User: A phenylalanine on a strand of this zeta toxin family protein sits right against the strand of a 66-residue minibinder.

The target sequence is: SSEIIGKLNPSQQMTKIFHDELVSILGGKVKEIKLDKKPTVIMMCGLQGSGKTTTAAKLAFYLRKKKMAASPLLVAADIYRPAAIDQLVSLAKNVQMDYFQMGVNTPAEDIVKAALEQARDNKNDLIIIDTAGRLSIDEKLMQELWNIKQIASPEEILFVADALSGQDIINVASAFHDKLKLSGSIITKLDSDARGGAALSIRFILNLPIKFIGTGEKISNI

The starting binder is: MSDDDFIYISEELYPLLKFMNNPPEDITKEEIRELIEKAKEGIPKADPNKAKALRLMIRFAKRRLQ

Predicted structure:
């Protein structure tokens, strides 16, 4: 680290430090996501309306495009929302991906067990489980998610949050984290609202990595 | 389906993202412009994911210029 010249005030010192960090990032490689196990199991959680189902499909698409997974399997485990099942299946078909669903009359835990067996037989190397999304947190939801965690032994448990959805995102994330021990988060629609920066506080208040950011619109148009 | 709006965030990018999202209250517009120009210089040389992250940082920083 460089010695700070004594004539710089605290704001100027912070700006100089960030300038130097930016230069460092420009000169080096930024790490890519690592998937250590095959099959990799990723469990997606979050409230209804967070964009969880779309994000599950987009994550699988991203990882396949990066050649970090060859044969993803999307698992529709939100048995309380038939529309979520239909959405995940439609998204999977649109990108020619494997999917697994058993409708709404099979417990989510049994769906996950069956999906893991199918993935073994079909040699899927990535399994993304789209779990139940409720409008609010309740004990039954958390127990179901805990049970799924025990069954699937996921390498990642990712909390999906819509940056536009309100001011209590930290409290919701904390409740999921306390129960499940989240491995990270994904923040959707971040670039569309000046208040979206509050969602970034998940990283710094809860010490939870933000693994991905979804902007909701094309970023290449800057 | 496109992933142009989907950005992987590695740990080394957090300080820059945090700074660009919420710079110090007394930072000058000229300082912001300098940071934006530096990030722009890096985009053509960056891998696709780093380029997306730099563009996001620029978008956030520009909010302080308006």
């Amino acid at each position: 680290s460089s010695e700070i010249i004594g004539k710089l005030n605290p704001s100027q010192q912070m700006t100089k430090i960030f300038h130097d960090e930016l230069v460092s990032i420009l000169g080096g490689k930024v790490k890519e996501i690592k998937l250590d196990k095959k099959p990799t199991v990723i469990m997606m959680c979050g409230l209804q309306g967070s964009g969880k189902t779309t994000t599950a499909a987009k994550l699988a698409f991203y990882l396949r495009k990066k050649k970090m997974a060859a044969s993803p399997l999307l698992v529709a485990a939100d048995i309380y929302r038939p529309a979520a099942i239909d959405q995940l299946v439609s998204l999977a078909k649109n990108v020619q991906m494997d999917y697994f669903q058993m409708g709404v009359n099979t417990p989510a835990e049994d769906i996950v067990k069956a999906a893991l067996e199918q993935a073994r037989d079909n040699k899927n190397d990535l399994i993304i489980i789209d779990t139940a999304g409720r409008l609010s947190i309740d004990e039954k939801l958390m127990q179901e998610l805990w049970n799924i965690k025990q069954i699937a032994s996921p390498e990642e448990i990712l909390f999906v949050a819509d940056a536009l959805s309100g001011q209590d995102i930290i409290n919701v994330a904390s409740a999921f984290h306390d129960k499940l021990k989240l491995s990270g988060s994904i923040i959707t629609k971040l670039d569309s609202d000046a208040r979206g920066g509050a969602a970034l506080s998940i990283r710094f208040i809860l010490n939870l990595p933000i693994k991905f950011i979804g902007t909701g619109e094309k970023i290449s148009n800057i | 389906m496109s992933d142009d709006d989907f950005i992987y965030i590695s740990e080394e990018l957090y300080p820059l993202l945090k700074f660009m999202n919420n710079p110090p209250e007394d930072i000058t517009k000229e300082e912001i412009r300098e940071l934006i120009e530096k990030a722009k210089e890096g985009i053509p040389k960056a891998d696709p994911n780093k380029a997306k992250a730099l563009r996001l940082m620029i978008r956030f920083a520009k909010r302080r210029l308006q």

How do they fit together?

Reply: That phenylalanine is the target's F212. The binder's strand pairs with the target backbone on either side of it, while the binder's three helices cover neighbouring surfaces. All structures and binding effects here are computed, not measured. Each step edits the baseline, the best binder so far, and the contact partners named are target residues.

User: The first step is E31F, in binder helix 2, where the glutamate rests against T15. Does it improve predicted affinity?

Reply: No, predicted affinity is much poorer. F31 meets H19 instead, and the binder's distant D4 loses its hydrogen bonds to I219 and S220. A bulky ring here may shift the whole binder.

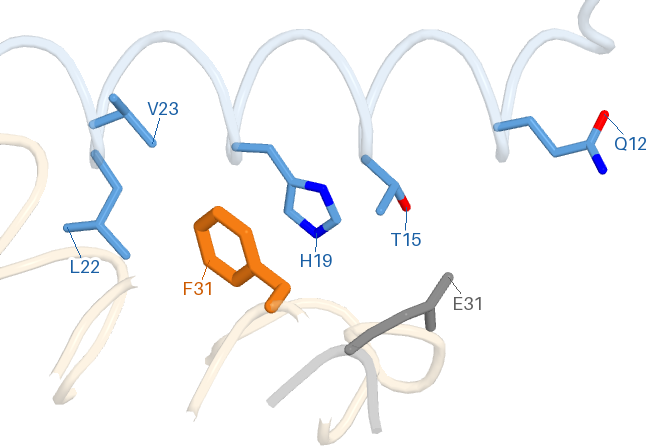
E31F near target T15 and H19, with the old side chain gray, the new one orange and target residues blue. These views use one predicted model apiece and draw its polar contacts as dashes; the text goes by what most predictions agree on, which may be fewer bonds.

User: Take F6Y, K50M and L56V. Strand residue F6 nestles among T55, K58, L59, Y62 and F212. In helix 3, K50 hydrogen-bonds to the I25 and G28 backbones, and L56 touches T215 and I219. What happens to the interaction?

Reply: It is predicted to loosen greatly, with no reliable placement of the binder. The largely nonpolar pocket may dislike tyrosine's hydroxyl, but the edits cannot be separated.

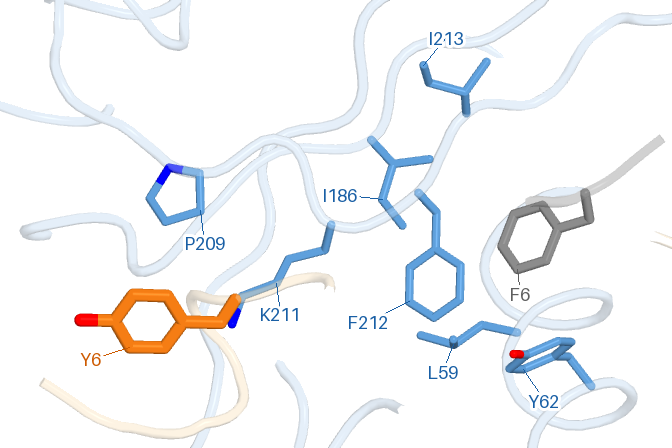
F6Y, overlaid on the earlier pose, near target L59, Y62 and F212.

User: Loop residue D4 hydrogen-bonds to I219 and S220, while R59 in helix 3 forms a salt bridge with E217. If D4Q and R59N were the only differences, would binding stay the same?

Reply: No, it is expected to fall sharply, and the pose becomes uncertain. Both edits remove charges facing the same target loop, possibly undoing its polar anchoring.

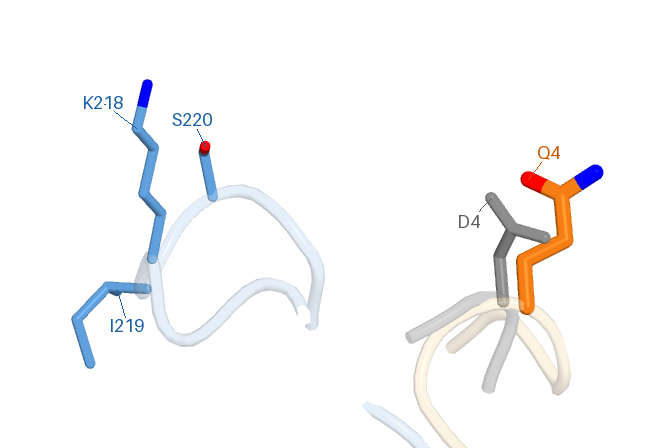
D4Q beside target K218, I219 and S220.

User: F19, in helix 1, lies against T15 and F18. Could F19S cost the binder some grip?

Reply: Yes, the modelled grip loosens greatly, and no trustworthy pose emerges. Serine is probably too small and polar to cover the target's F18 ring.

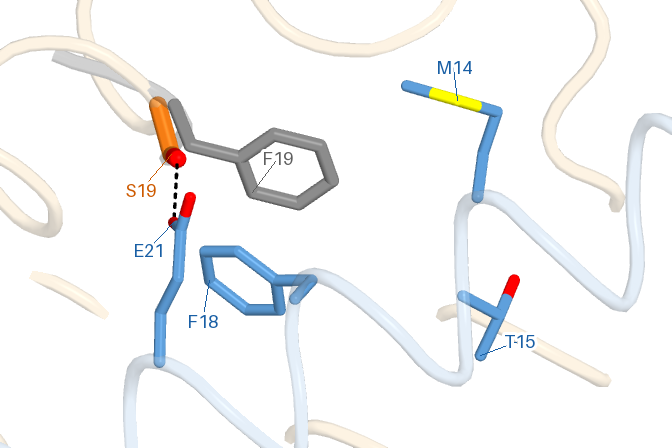
F19S near target T15 and F18.

User: Next, F19W and E31Q change that same phenylalanine and the glutamate against T15. Is predicted affinity better?

Reply: Yes, it is better, and both edits enter the baseline. W19 touches F18 and L22, while Q31 meets H19. A larger ring plausibly covers this hydrophobic face better, though either edit could be responsible. Since F31 also reached H19, that contact alone cannot explain the gain.

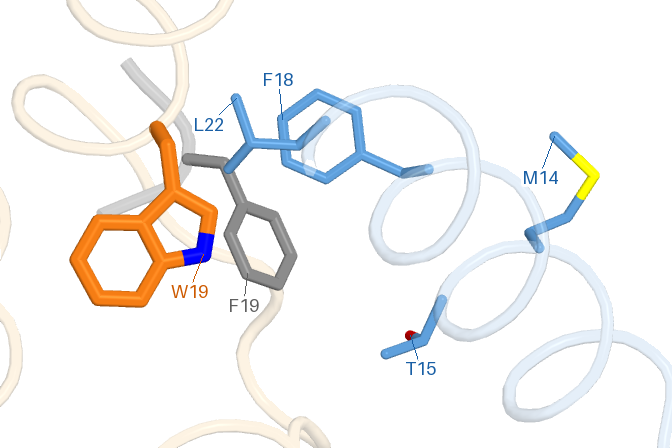
F19W near target F18 and L22.

User: Consider F6L, I9D and K18V. F6 fills its pocket, I9 pairs with the K211 backbone and touches F212 and I213, and helix 1's K18 leans on F18 and F204. What do these do to the interaction?

Reply: The prediction is a far looser interaction, with no dependable pose. Losing a ring, charging a hydrophobic contact and putting a β-branched residue in a helix could each contribute.

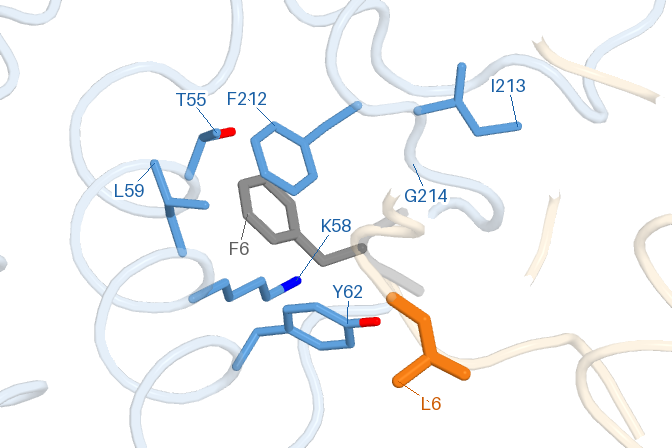
F6L among target K58, L59, Y62 and F212.

User: In helix 1, Y14 touches R203, and N21 hydrogen-bonds to S201 and the G197 backbone. Helix 3's K62 grazes I222. Would binding hold with Y14F, N21E and K62R?

Reply: No, computed binding drops steeply, and the binder's position is unclear. One suspect is E21, whose carboxylate cannot donate a hydrogen bond as asparagine's amide does.

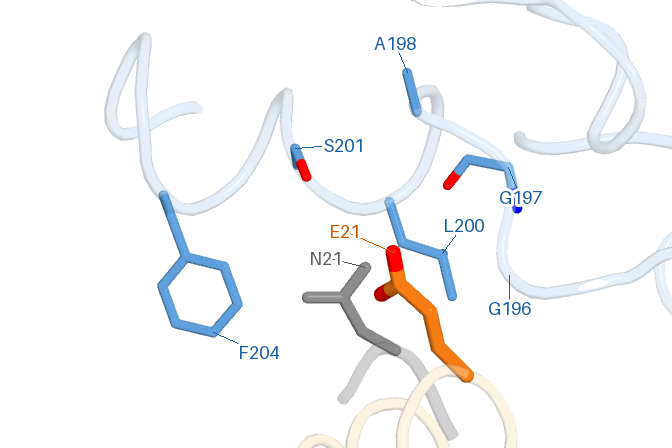
N21E near target G197, S201 and F204.

User: Could N21Q and K62E, at those same sites by G197 and I222, weaken the grip?

Reply: Yes, the predicted grip is far weaker. Q21 keeps L200 and S201 but loses G197 and F204, and E62 makes no lasting contact. Glutamine may be too long here, though the charge reversal could also matter.

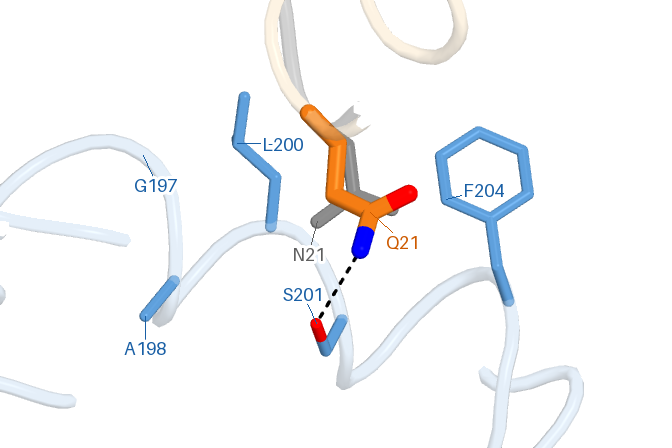
N21Q near target G197, L200 and S201.

User: M57, in helix 3, only brushes L22 and L26. Does M57F give better predicted affinity?

Reply: Yes, it does, and the edit joins the baseline. F57 reaches the target's F18, as the binder's L16 now does too. This lone edit suggests that additional aromatic packing around F18 helps.

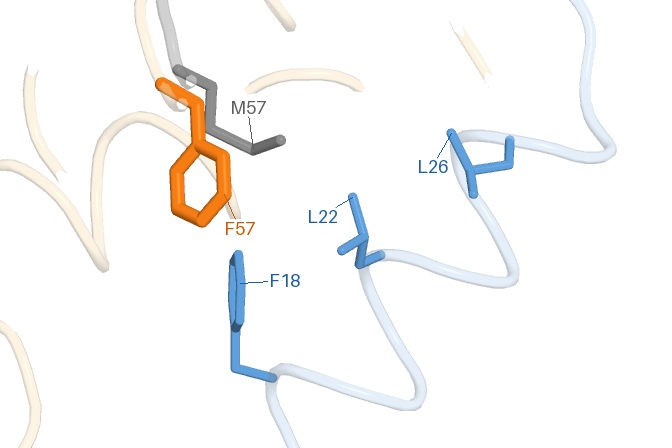
M57F near target F18, L22 and L26.

User: S10, in the loop after the strand, skims V30 and K31. What does S10W do to the interaction?

Reply: It loosens it severely in the model, leaving no credible pose. The serine's sparse contacts don't explain this; perhaps the turn has no room for tryptophan.

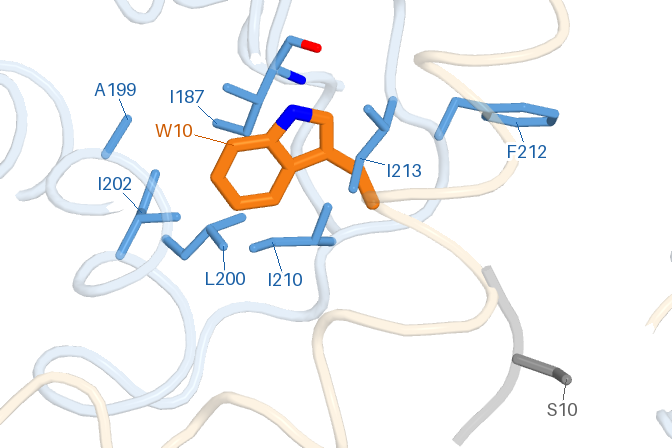
S10W, overlaid on the earlier pose, near target L200, I210 and F212.

User: Now N21Q, at the asparagine bonded to G197 and S201, comes with G42M in helix 2, where glycine hardly reaches L26. Would binding be unchanged?

Reply: No, it is predicted to decrease. M42 contacts L22 and L26, but Q21 again lacks the G197 hydrogen bond. That recurring loss suggests asparagine's length matters, although N21Q never appears alone.

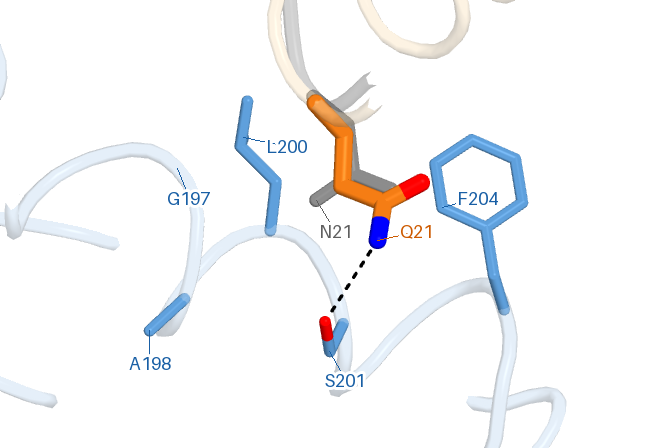
N21Q beside target G197, S201 and F204.

User: Take Y14D, K38F and K50L. Y14 touches R203 and hydrogen-bonds to the I210 backbone, helix 2's K38 lies across L22 and L26, and K50 bonds to the I25, L26 and G28 backbones. Could these cost grip?

Reply: No, the predicted grip tightens, and all three are carried forward. D14 forms a salt bridge with R203, F38 covers H19, L22, V23 and L26, and L50 touches I25. Charge pairing and broader hydrophobic cover may outweigh the lost hydrogen bonds, but no single edit can take the credit.

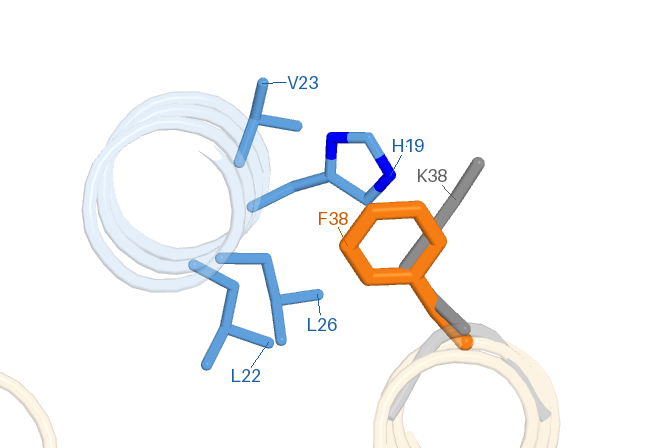
K38F near target H19, L22, V23 and L26.

User: S2, in the opening loop, hydrogen-bonds to K58 through its backbone, and helix 3's L54 is marginally in touch with L22 and L26. Do S2D and L54A improve affinity?

Reply: No, predicted affinity is about equal, so the baseline stays. D2 keeps the backbone bond and A54 still grazes L26. Neither side chain seems to carry much of the interface.

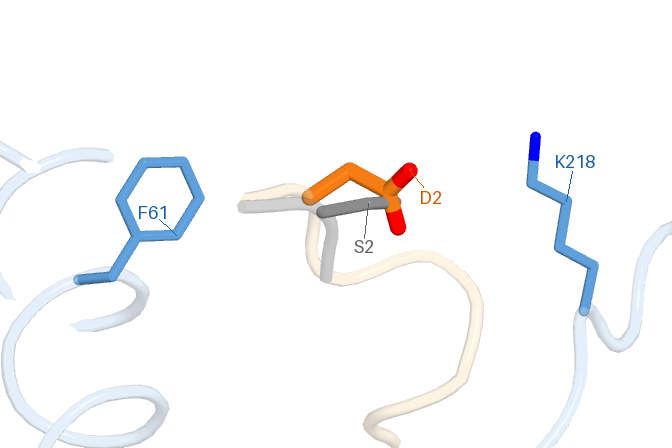
S2D near target F61 and K218.

User: Loop residue D5 forms a salt bridge with K58, R59 forms one with E217, and N21 bonds to G197 and S201. What do D5L, N21H and R59Y do to the interaction?

Reply: The computed interaction is much looser. L5 keeps a backbone bond to T215 and Y59 gains one to D191, but both salt bridges vanish, and H21 misses G197. The new packing probably cannot replace those polar links.

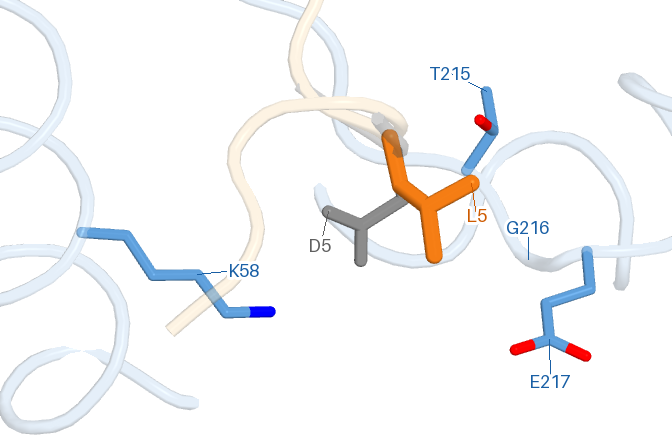
D5L near target K58, T215 and E217.

User: Strand residue Y8 contacts E32, I33, Y62 and F212, while loop residue D26 scarcely meets S11. With Y8K and D26L, would binding remain the same?

Reply: No, it is expected to decrease greatly, without a convincing pose, so the baseline stands. Losing the ring between Y62 and F212 is the likelier cause, though that is not isolated.

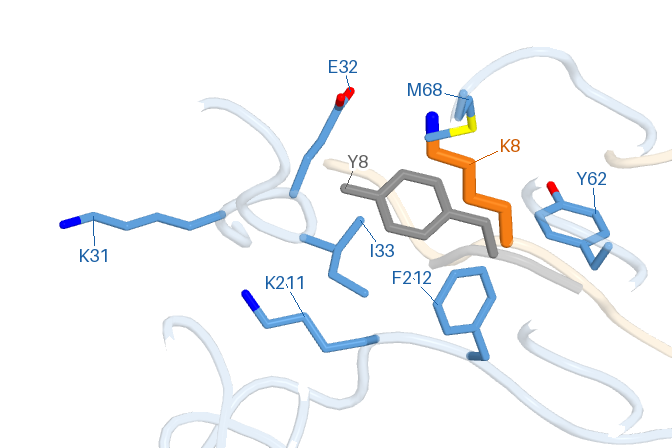
Y8K near target I33, Y62 and F212.

User: Which design is best overall?

Reply: The one carrying Y14D, F19W, E31Q, K38F, K50L and M57F. It is predicted to bind far better than the start, with a confidently modelled interface.

Its sequence is: MSDDDFIYISEELDPLLKWMNNPPEDITKEQIRELIEFAKEGIPKADPNLAKALRLFIRFAKRRLQ

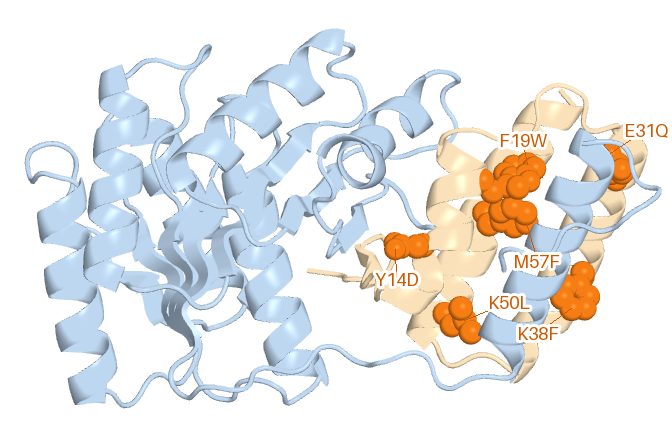
The final complex, with the target pale blue, the binder pale orange and side chains that differ from the start as orange spheres.

User: What does this target want from a binder?

Reply: The predictions favor a strand paired with the target's K211 and I213, with binder F6, Y8 and I9 clustered around F212. They also favor large hydrophobic side chains along the target helix from F18 to L26, supplied by binder W19, F38 and F57, with L50 beside them.

The favored polar partners are binder D4 for the target's I219 and S220, D5 for K58, R59 for E217, D14 for R203, and N21's short amide for G197 and S201. Many of these preferences come from combined edits and remain tentative.

The clearest things to avoid, each predicted to be costly alone, are serine at binder position 19, tryptophan at 10 and phenylalanine at 31. Giving up the strand's rings, N21 or the starting salt bridges to K58 and E217 also looks unfavorable.